Target, the AMP-activated protein kinase glycogen-binding domain-containing protein from Victivallales: MRRRIMAGKNMTKTNRPIRRRVTFLLEDEPGKVVAVAGSFNDWLPDKQLVDKNGDGIYTGTMMLEPGVYEYKFVINGEWKIDERNPNFVPNDIGSLNSVLELESK

Starting nanobody: EVQLVESGGGLVQPGRSLTLSCAASGFTVDDYNMGWYRQAPGKQRELVAAIAGGVTYYADSVKGRFTISRDNAKNSIYLQMNSLRPEDTALYYCAANRRKGGSASNYWGQGTQVTVSS

A model of the two together, with the target as the first chain:
């Protein structure tokens, strides 16, 4: 009884889903402390967005697997949706969350 | 096919009011997250107000002056704009996206111009 070996082709293709570069952007007044919190970091505001040029344009980049994420910006401690993102959903506490959908490919 | 048709824009003096309307077809506005966006010349488009389920949202720049509403019988949303200022001058868009994630279903109107002359 001869066993046919699929030369590592079944599940060995193999890689985890390819992570995508995501850039968050907030336009606000200069001099604020800005972070992003969401389903990708357990809603902890630990990913800082930086205003590199001092002109109120805050950016930050992370690598995420394909999927659907919900998030908010935290601006000087105040939680707000991403006003540039047309995708949002209501949450359980009477506000909105922004939605990021990353397609697999 | 989905359509969003904005109306009610125009030229007004500072301090006056306008009501924008957005009539939707091809879907039920109550099933979608609905919003008003605006884009001023040289600026990026920004969310002004949103309504999703029983939740409303307003940008800080318009809180207390603008009111979003939904009329399910007319399948429409509205933006009541009071105490208009020159900085409210922009092209105003109605937008819709699915309440649930999954396939992106973002629909946009053609926009209606609001001009507040100083």
């Amino acid at each position: 009884m001869r066993r046919r070996i699929m030369a590592g082709k079944n599940m060995t293709k193999t890689n985890r889903p390819i992570r995508r570069r995501v850039t968050f952007l907030l336009e606000d007044e200069p001099g604020k402390v800005v972070a992003v919190a969401g389903s990708f970091n357990d809603w902890l505001p630990d990913k800082q967005l930086v205003d590199k040029n001092g002109d109120g344009i805050y950016t930050g980049t992370m690598m995420l697997e394909p999927g659907v994420y919900e998030y908010k910006f935290v601006i000087n401690g105040e939680w707000k949706i991403d006003e540039r993102n047309p995708n949002f959903v209501p949450n359980d506490i009477g506000s909105l969350n922004s939605v990021l959908e990353l397609e697999s490919k | 096919e989905v359509q969003l048709v904005e109306s009610g824009g125009g030229l007004v003096q500072p301090g006056r009011s306008l009501t924008l309307s957005c009539a939707a077809s091809g879907f039920t506005v109550d099933d979608y997250n609905m919003g008003w966006y605006r884009q001023a010349p040289g600026k990026q488009r920004e969310l002004v107000a949103a309504i999703a389920g029983g939740v409303t949202y307003y940008a800080d720049s318009v809180k207390g002056r603008f009111t979003i509403s939904r009329d399910n019988a007319k399948n429409s949303i509205y933006l009541q704009m009071n105490s208009l200022r020159p900085e409210d001058t922009a092209l105003y868009y109605c937008a819709a996206n699915r309440r649930k994630g999954g396939s992106a279903s973002n629909y946009w109107g053609q926009g209606t111009q609001v001009t507040v002359s100083s």

The site centered on the target's E83 to P90, a loop running into a strand, with I81 and G94 to L96 alongside. The nanobody's framework lay against the loop, CDR1 and CDR2 met the target's F88, and CDR3 hydrogen-bonded to its P86 and N87. Numbering is sequential along each chain and follows no antibody scheme. All structures and shifts in binding described here came from computation, with nothing measured in the lab.

The first step was N33W in CDR1, where the asparagine rested against the target's F88 and hydrogen-bonded to its backbone. The variant ranked lower than the start and was dropped. It could not be placed on the target with confidence, so its contacts are unknown, but a bulky indole probably could not reproduce the small amide's bond.

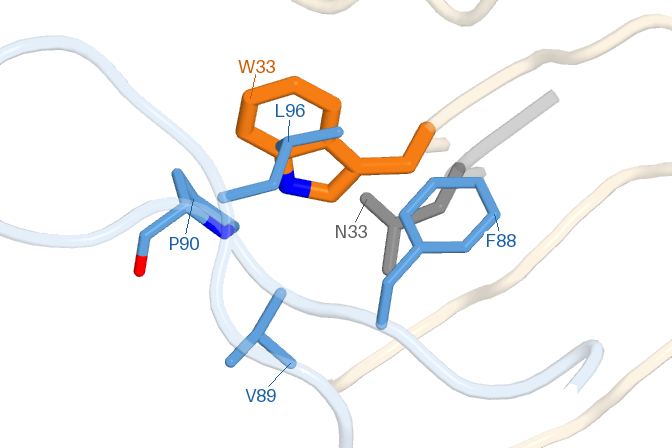
N33W near the target's F88, V89, P90 and L96, with the old side chain gray, the new one orange and target residues blue. Dashes in these pictures mark polar contacts in a single prediction; a bond that most other predictions lack is treated as absent in the text.

Next came A59K in CDR2, at an alanine that only grazed the target's E83. This ranked higher and became the best design so far. The lysine lay along E83 and formed a salt bridge with it. A positive charge likely suited this spot, especially as the binder's own E46 put a second negative charge close to that glutamate.

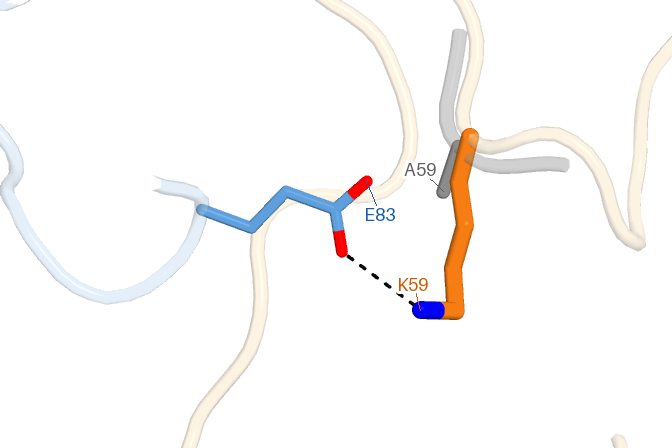
A59K beside the target's E83.

With K59 in place, N33I+N106W replaced two binder asparagines: N33, bonded to the backbone of the target's F88, and N106 in CDR3, bonded to the target's N87. The pair ranked far lower and was discarded. No reliable binding arrangement emerged. Losing both amides is a plausible cause, though the cost cannot be divided between them.

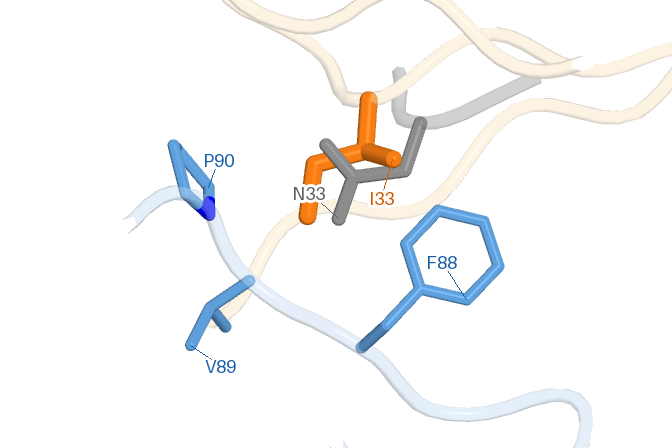
N33I with the target's F88, V89 and P90.

A50L enlarged a CDR2 alanine that sat against the target's F88. The ranking stayed about level, so the alanine remained. Leucine touched the target's L96 as well as F88, and the binder's A52 also reached F88. Meanwhile the framework's Y37 and Q44 stopped packing against the target's P86 and R84, and its E46 was no longer near the target's E83. Gains in one region may have offset losses in the other.

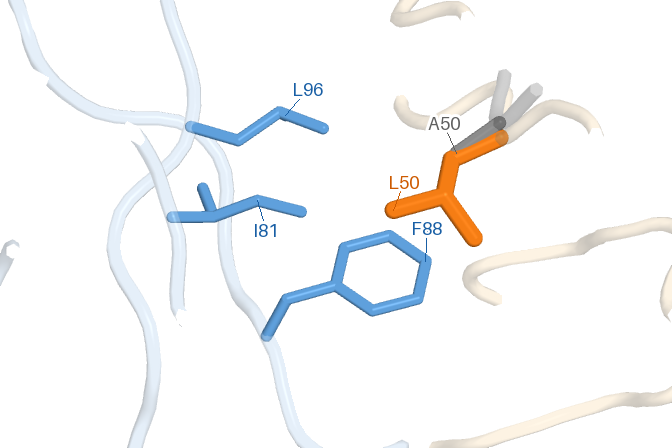
A50L among the target's I81, F88 and L96.

In CDR3, A104I changed an alanine that made only glancing contact with the target's E101. The design ranked far higher, and I104 was carried forward with K59. Isoleucine packed against the target's N87 and E101, although the binder's R99 lost contact with the target's V89. Even polar side chains have carbon stems, and the branched hydrocarbon probably covered surface there that alanine could not reach.

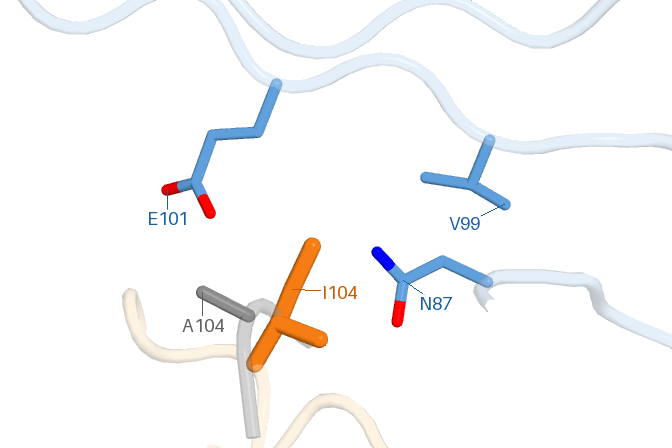
A104I with the target's N87, V99 and E101.

A50M+K59F altered two CDR2 residues, the alanine against the target's F88 and the lysine paired with its E83. The result ranked far lower than the best design so far. Methionine touched the target's I81, F88 and L96, while phenylalanine lay on E83 with no charge to offer. Among other shifts, the binder's Y57 left the target's L96, and its R99 gained a salt bridge to the target's E70. Since leucine had been tolerated at position 50, the lost bridge to E83 is the likelier cause, but methionine may have contributed.

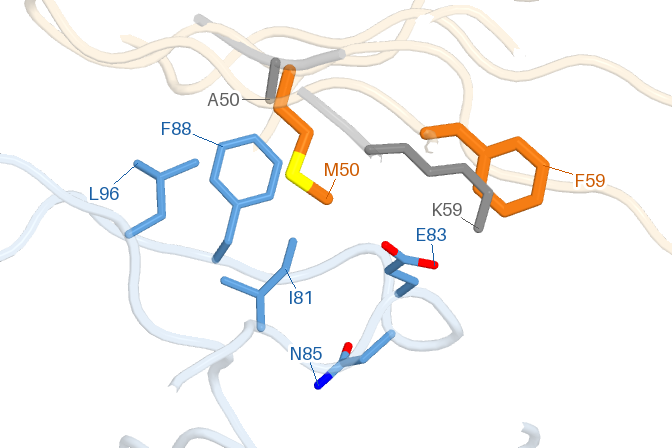
A50M+K59F with the target's I81, E83, N85, F88 and L96.

N33R returned to the CDR1 asparagine that bonded to the backbone of the target's F88. It ranked far lower, and N33 stayed. Arginine touched the target's F88 and V89 without making that bond, and the binder's I104 traded its packing on the target's E101 for a backbone hydrogen bond. Together with the tryptophan and isoleucine variants, this suggested that a short, well-placed amide mattered more here than extra surface.

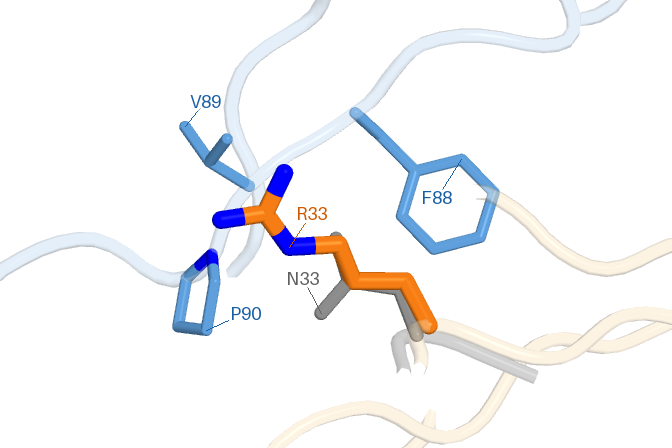
N33R beside the target's F88, V89 and P90.

The following step, R99V+I104V, put two valines into CDR3. The binder's R99 had been leaning on the target's V68, and its I104 on N87 and E101. The pair ranked about the same as the best design so far and was not adopted. The binder's V99 met the target's V89 and V99, while V104 kept isoleucine's partners. Either both changes were nearly neutral, or a gain from one canceled a loss from the other.

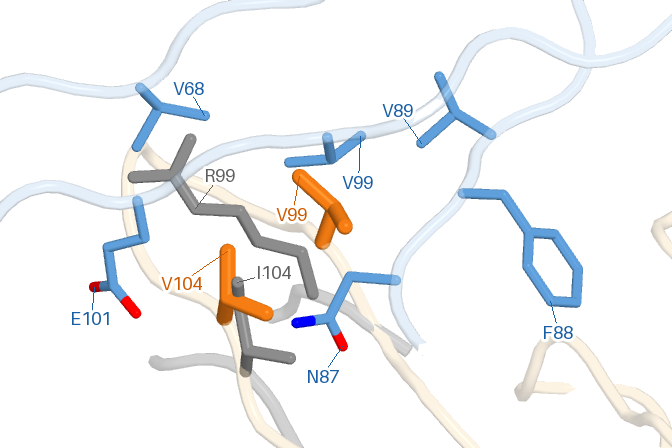
R99V+I104V with the target's V68, N87, V89, V99 and E101.

V55A+I104P changed the CDR2 valine lying over the target's G94, S95 and L96, along with the isoleucine against its N87 and E101. This combination ranked far lower and was set aside. Alanine kept the same neighbors, but proline scarcely reached N87 and E101, and the binder's R99 came off the target's V68. Proline may have both removed packing and bent CDR3, though the smaller side chain at 55 could also have cost something.

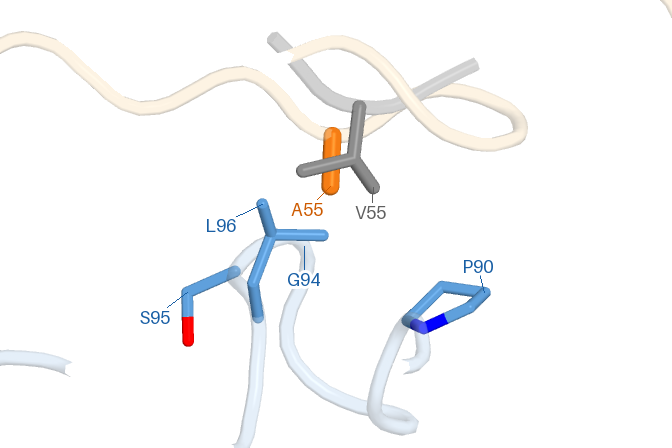
V55A with the target's P90, G94, S95 and L96.

Then came R99V+G102R in CDR3, where the arginine touched the target's V68 and the glycine just brushed its E101. Ranking higher, this became the best design so far, with K59 and I104 retained. The binder's V99 again settled against the target's V89 and V99, and R102 took over the contact with V68. The pair plausibly added a hydrophobic patch while keeping V68 covered, but neither change was tested alone.

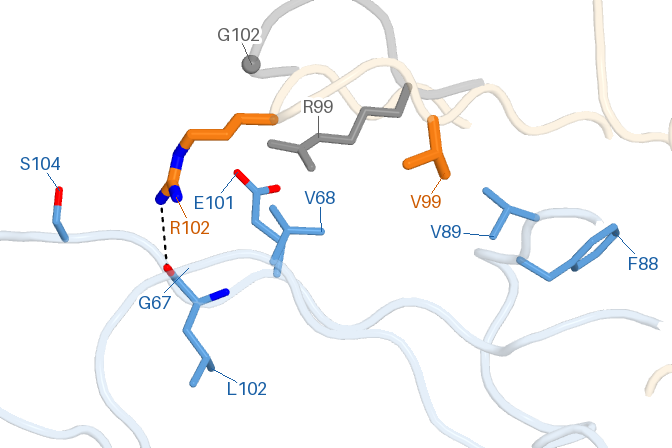
R99V+G102R with target residues including V68, F88, V89 and E101.

R102N shortened the binder's new arginine, which rested on the target's V68. There was no real difference in rank, so R102 was kept. Asparagine touched V68 too, suggesting that this contact required neither a positive charge nor arginine's full length.

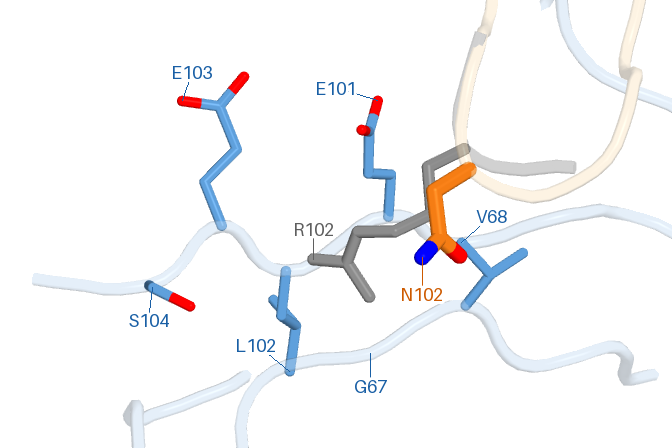
R102N near the target's G67, V68 and E101 to S104.

N106Q added one methylene to the CDR3 amide that hydrogen-bonded to the target's N87. It ranked lower, leaving N106 in place. Glutamine kept that bond and touched the target's P86, whose backbone also gained a hydrogen bond from the binder's Y37. The binder's V55, however, lost contact with the target's P90. These contacts do not clearly explain the decline.

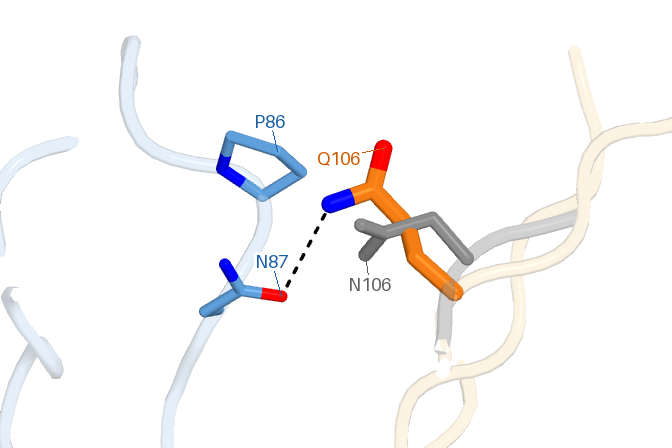
N106Q beside the target's P86 and N87.

N97R replaced a CDR3 asparagine that by now hydrogen-bonded to the target's backbone at both P86 and F88. The variant ranked far lower and was not kept. Its position on the target was too uncertain to read contacts from. An asparagine amide can donate and accept hydrogen bonds within a short span, an arrangement that the long arginine probably could not match.

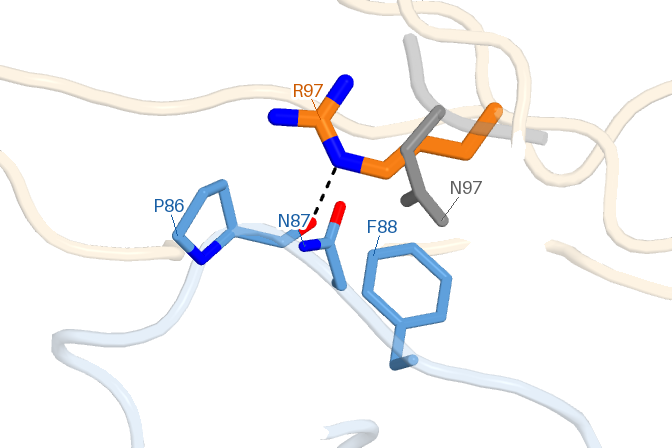
N97R with the target's P86, N87 and F88.

G101Y+I104H introduced two rings into CDR3, replacing a glycine that hardly met the target's V68 and the isoleucine against its N87 and E101. Against the best design so far, it ranked far lower. Tyrosine found no consistent partner. Histidine touched and hydrogen-bonded to E101 but gave up N87, and the binder's N97 lost its bond to the target's F88 backbone. Poorer packing at 104 or the loss of glycine's flexibility could each have unsettled the loop.

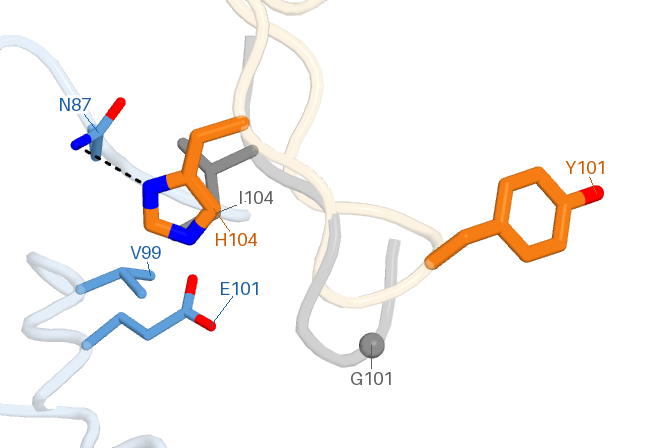
G101Y+I104H with the target's N87, V99 and E101.

N97L exchanged the binder's amide, bonded to the target backbone at P86 and F88, for a hydrocarbon of similar size. This ranked far lower, and the asparagine stayed. Leucine lay against the target's N87 and F88 but could make neither bond. The binder's Y37 picked up a bond to the target's P86 backbone, while its V55 and V99 lost the target's P90 and V99, respectively. Similar shape was apparently no substitute for the amide.

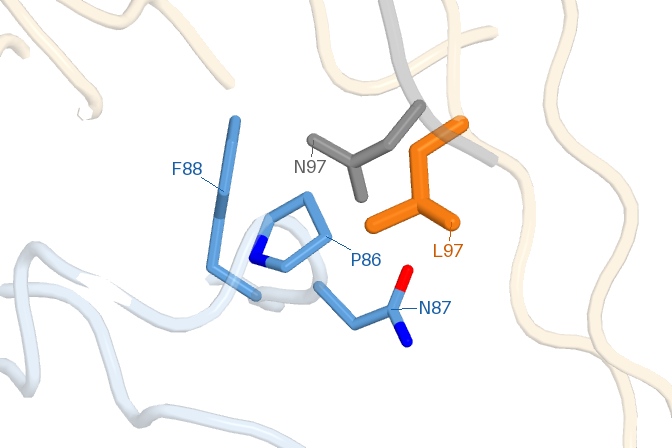
N97L against the target's P86, N87 and F88.

N97W put an indole in place of the same asparagine, with its bonds to the target's P86 and F88. It too ranked far lower, and no dependable model of the complex resulted. With charged, aliphatic and aromatic replacements all faring badly, loss of the amide's backbone bonds was the simplest shared explanation.

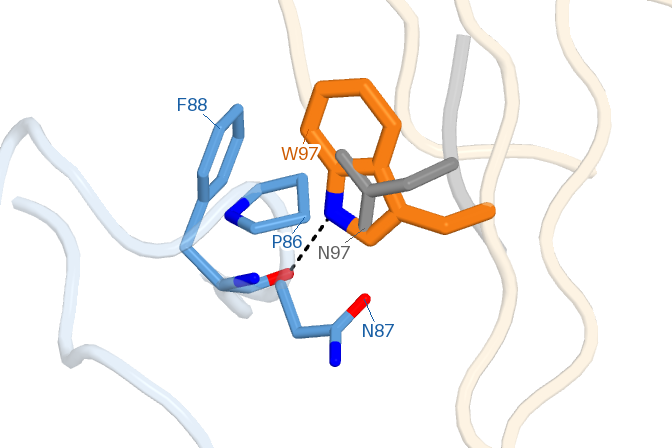
N97W near the target's P86, N87 and F88.

The best design overall carried A59K+R99V+G102R+A104I. It ranked far higher than the start, and its interface was predicted with confidence.

Its sequence: EVQLVESGGGLVQPGRSLTLSCAASGFTVDDYNMGWYRQAPGKQRELVAAIAGGVTYYKDSVKGRFTISRDNAKNSIYLQMNSLRPEDTALYYCAANRVKGRSISNYWGQGTQVTVSS

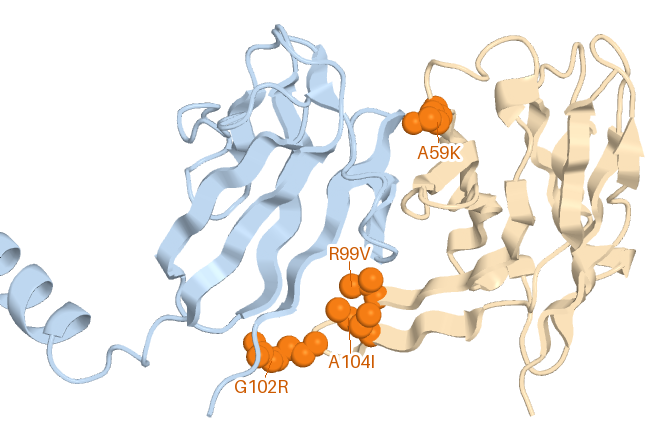
The whole final complex, with the target pale blue, the binder pale orange and side chains that differ from the start as orange spheres.

Against this target, the predictions favored short amides facing the stretch from P86 to F88: binder N33 and N97 for the backbone, and N106 for N87. Around them they favored a positive charge at binder position 59 for the target's E83, and a branched hydrophobic side chain at 104 against its N87 and E101. Valine at binder position 99, on the target's V89 and V99, did well alongside a residue at 102 that reached its V68, whether arginine or asparagine. The binder's V55 and Y57, with framework residues Y37, Q44, L47 and W108, supplied much of the remaining modelled interface, though none was varied alone.

The predictions argued against replacing the binder's N33 or N97 with larger or nonpolar side chains, and against lengthening N106 even by one carbon. Combinations that removed the charge at 59, or put proline or histidine at 104, also fared badly, and extra bulk at 50 brought no predicted benefit.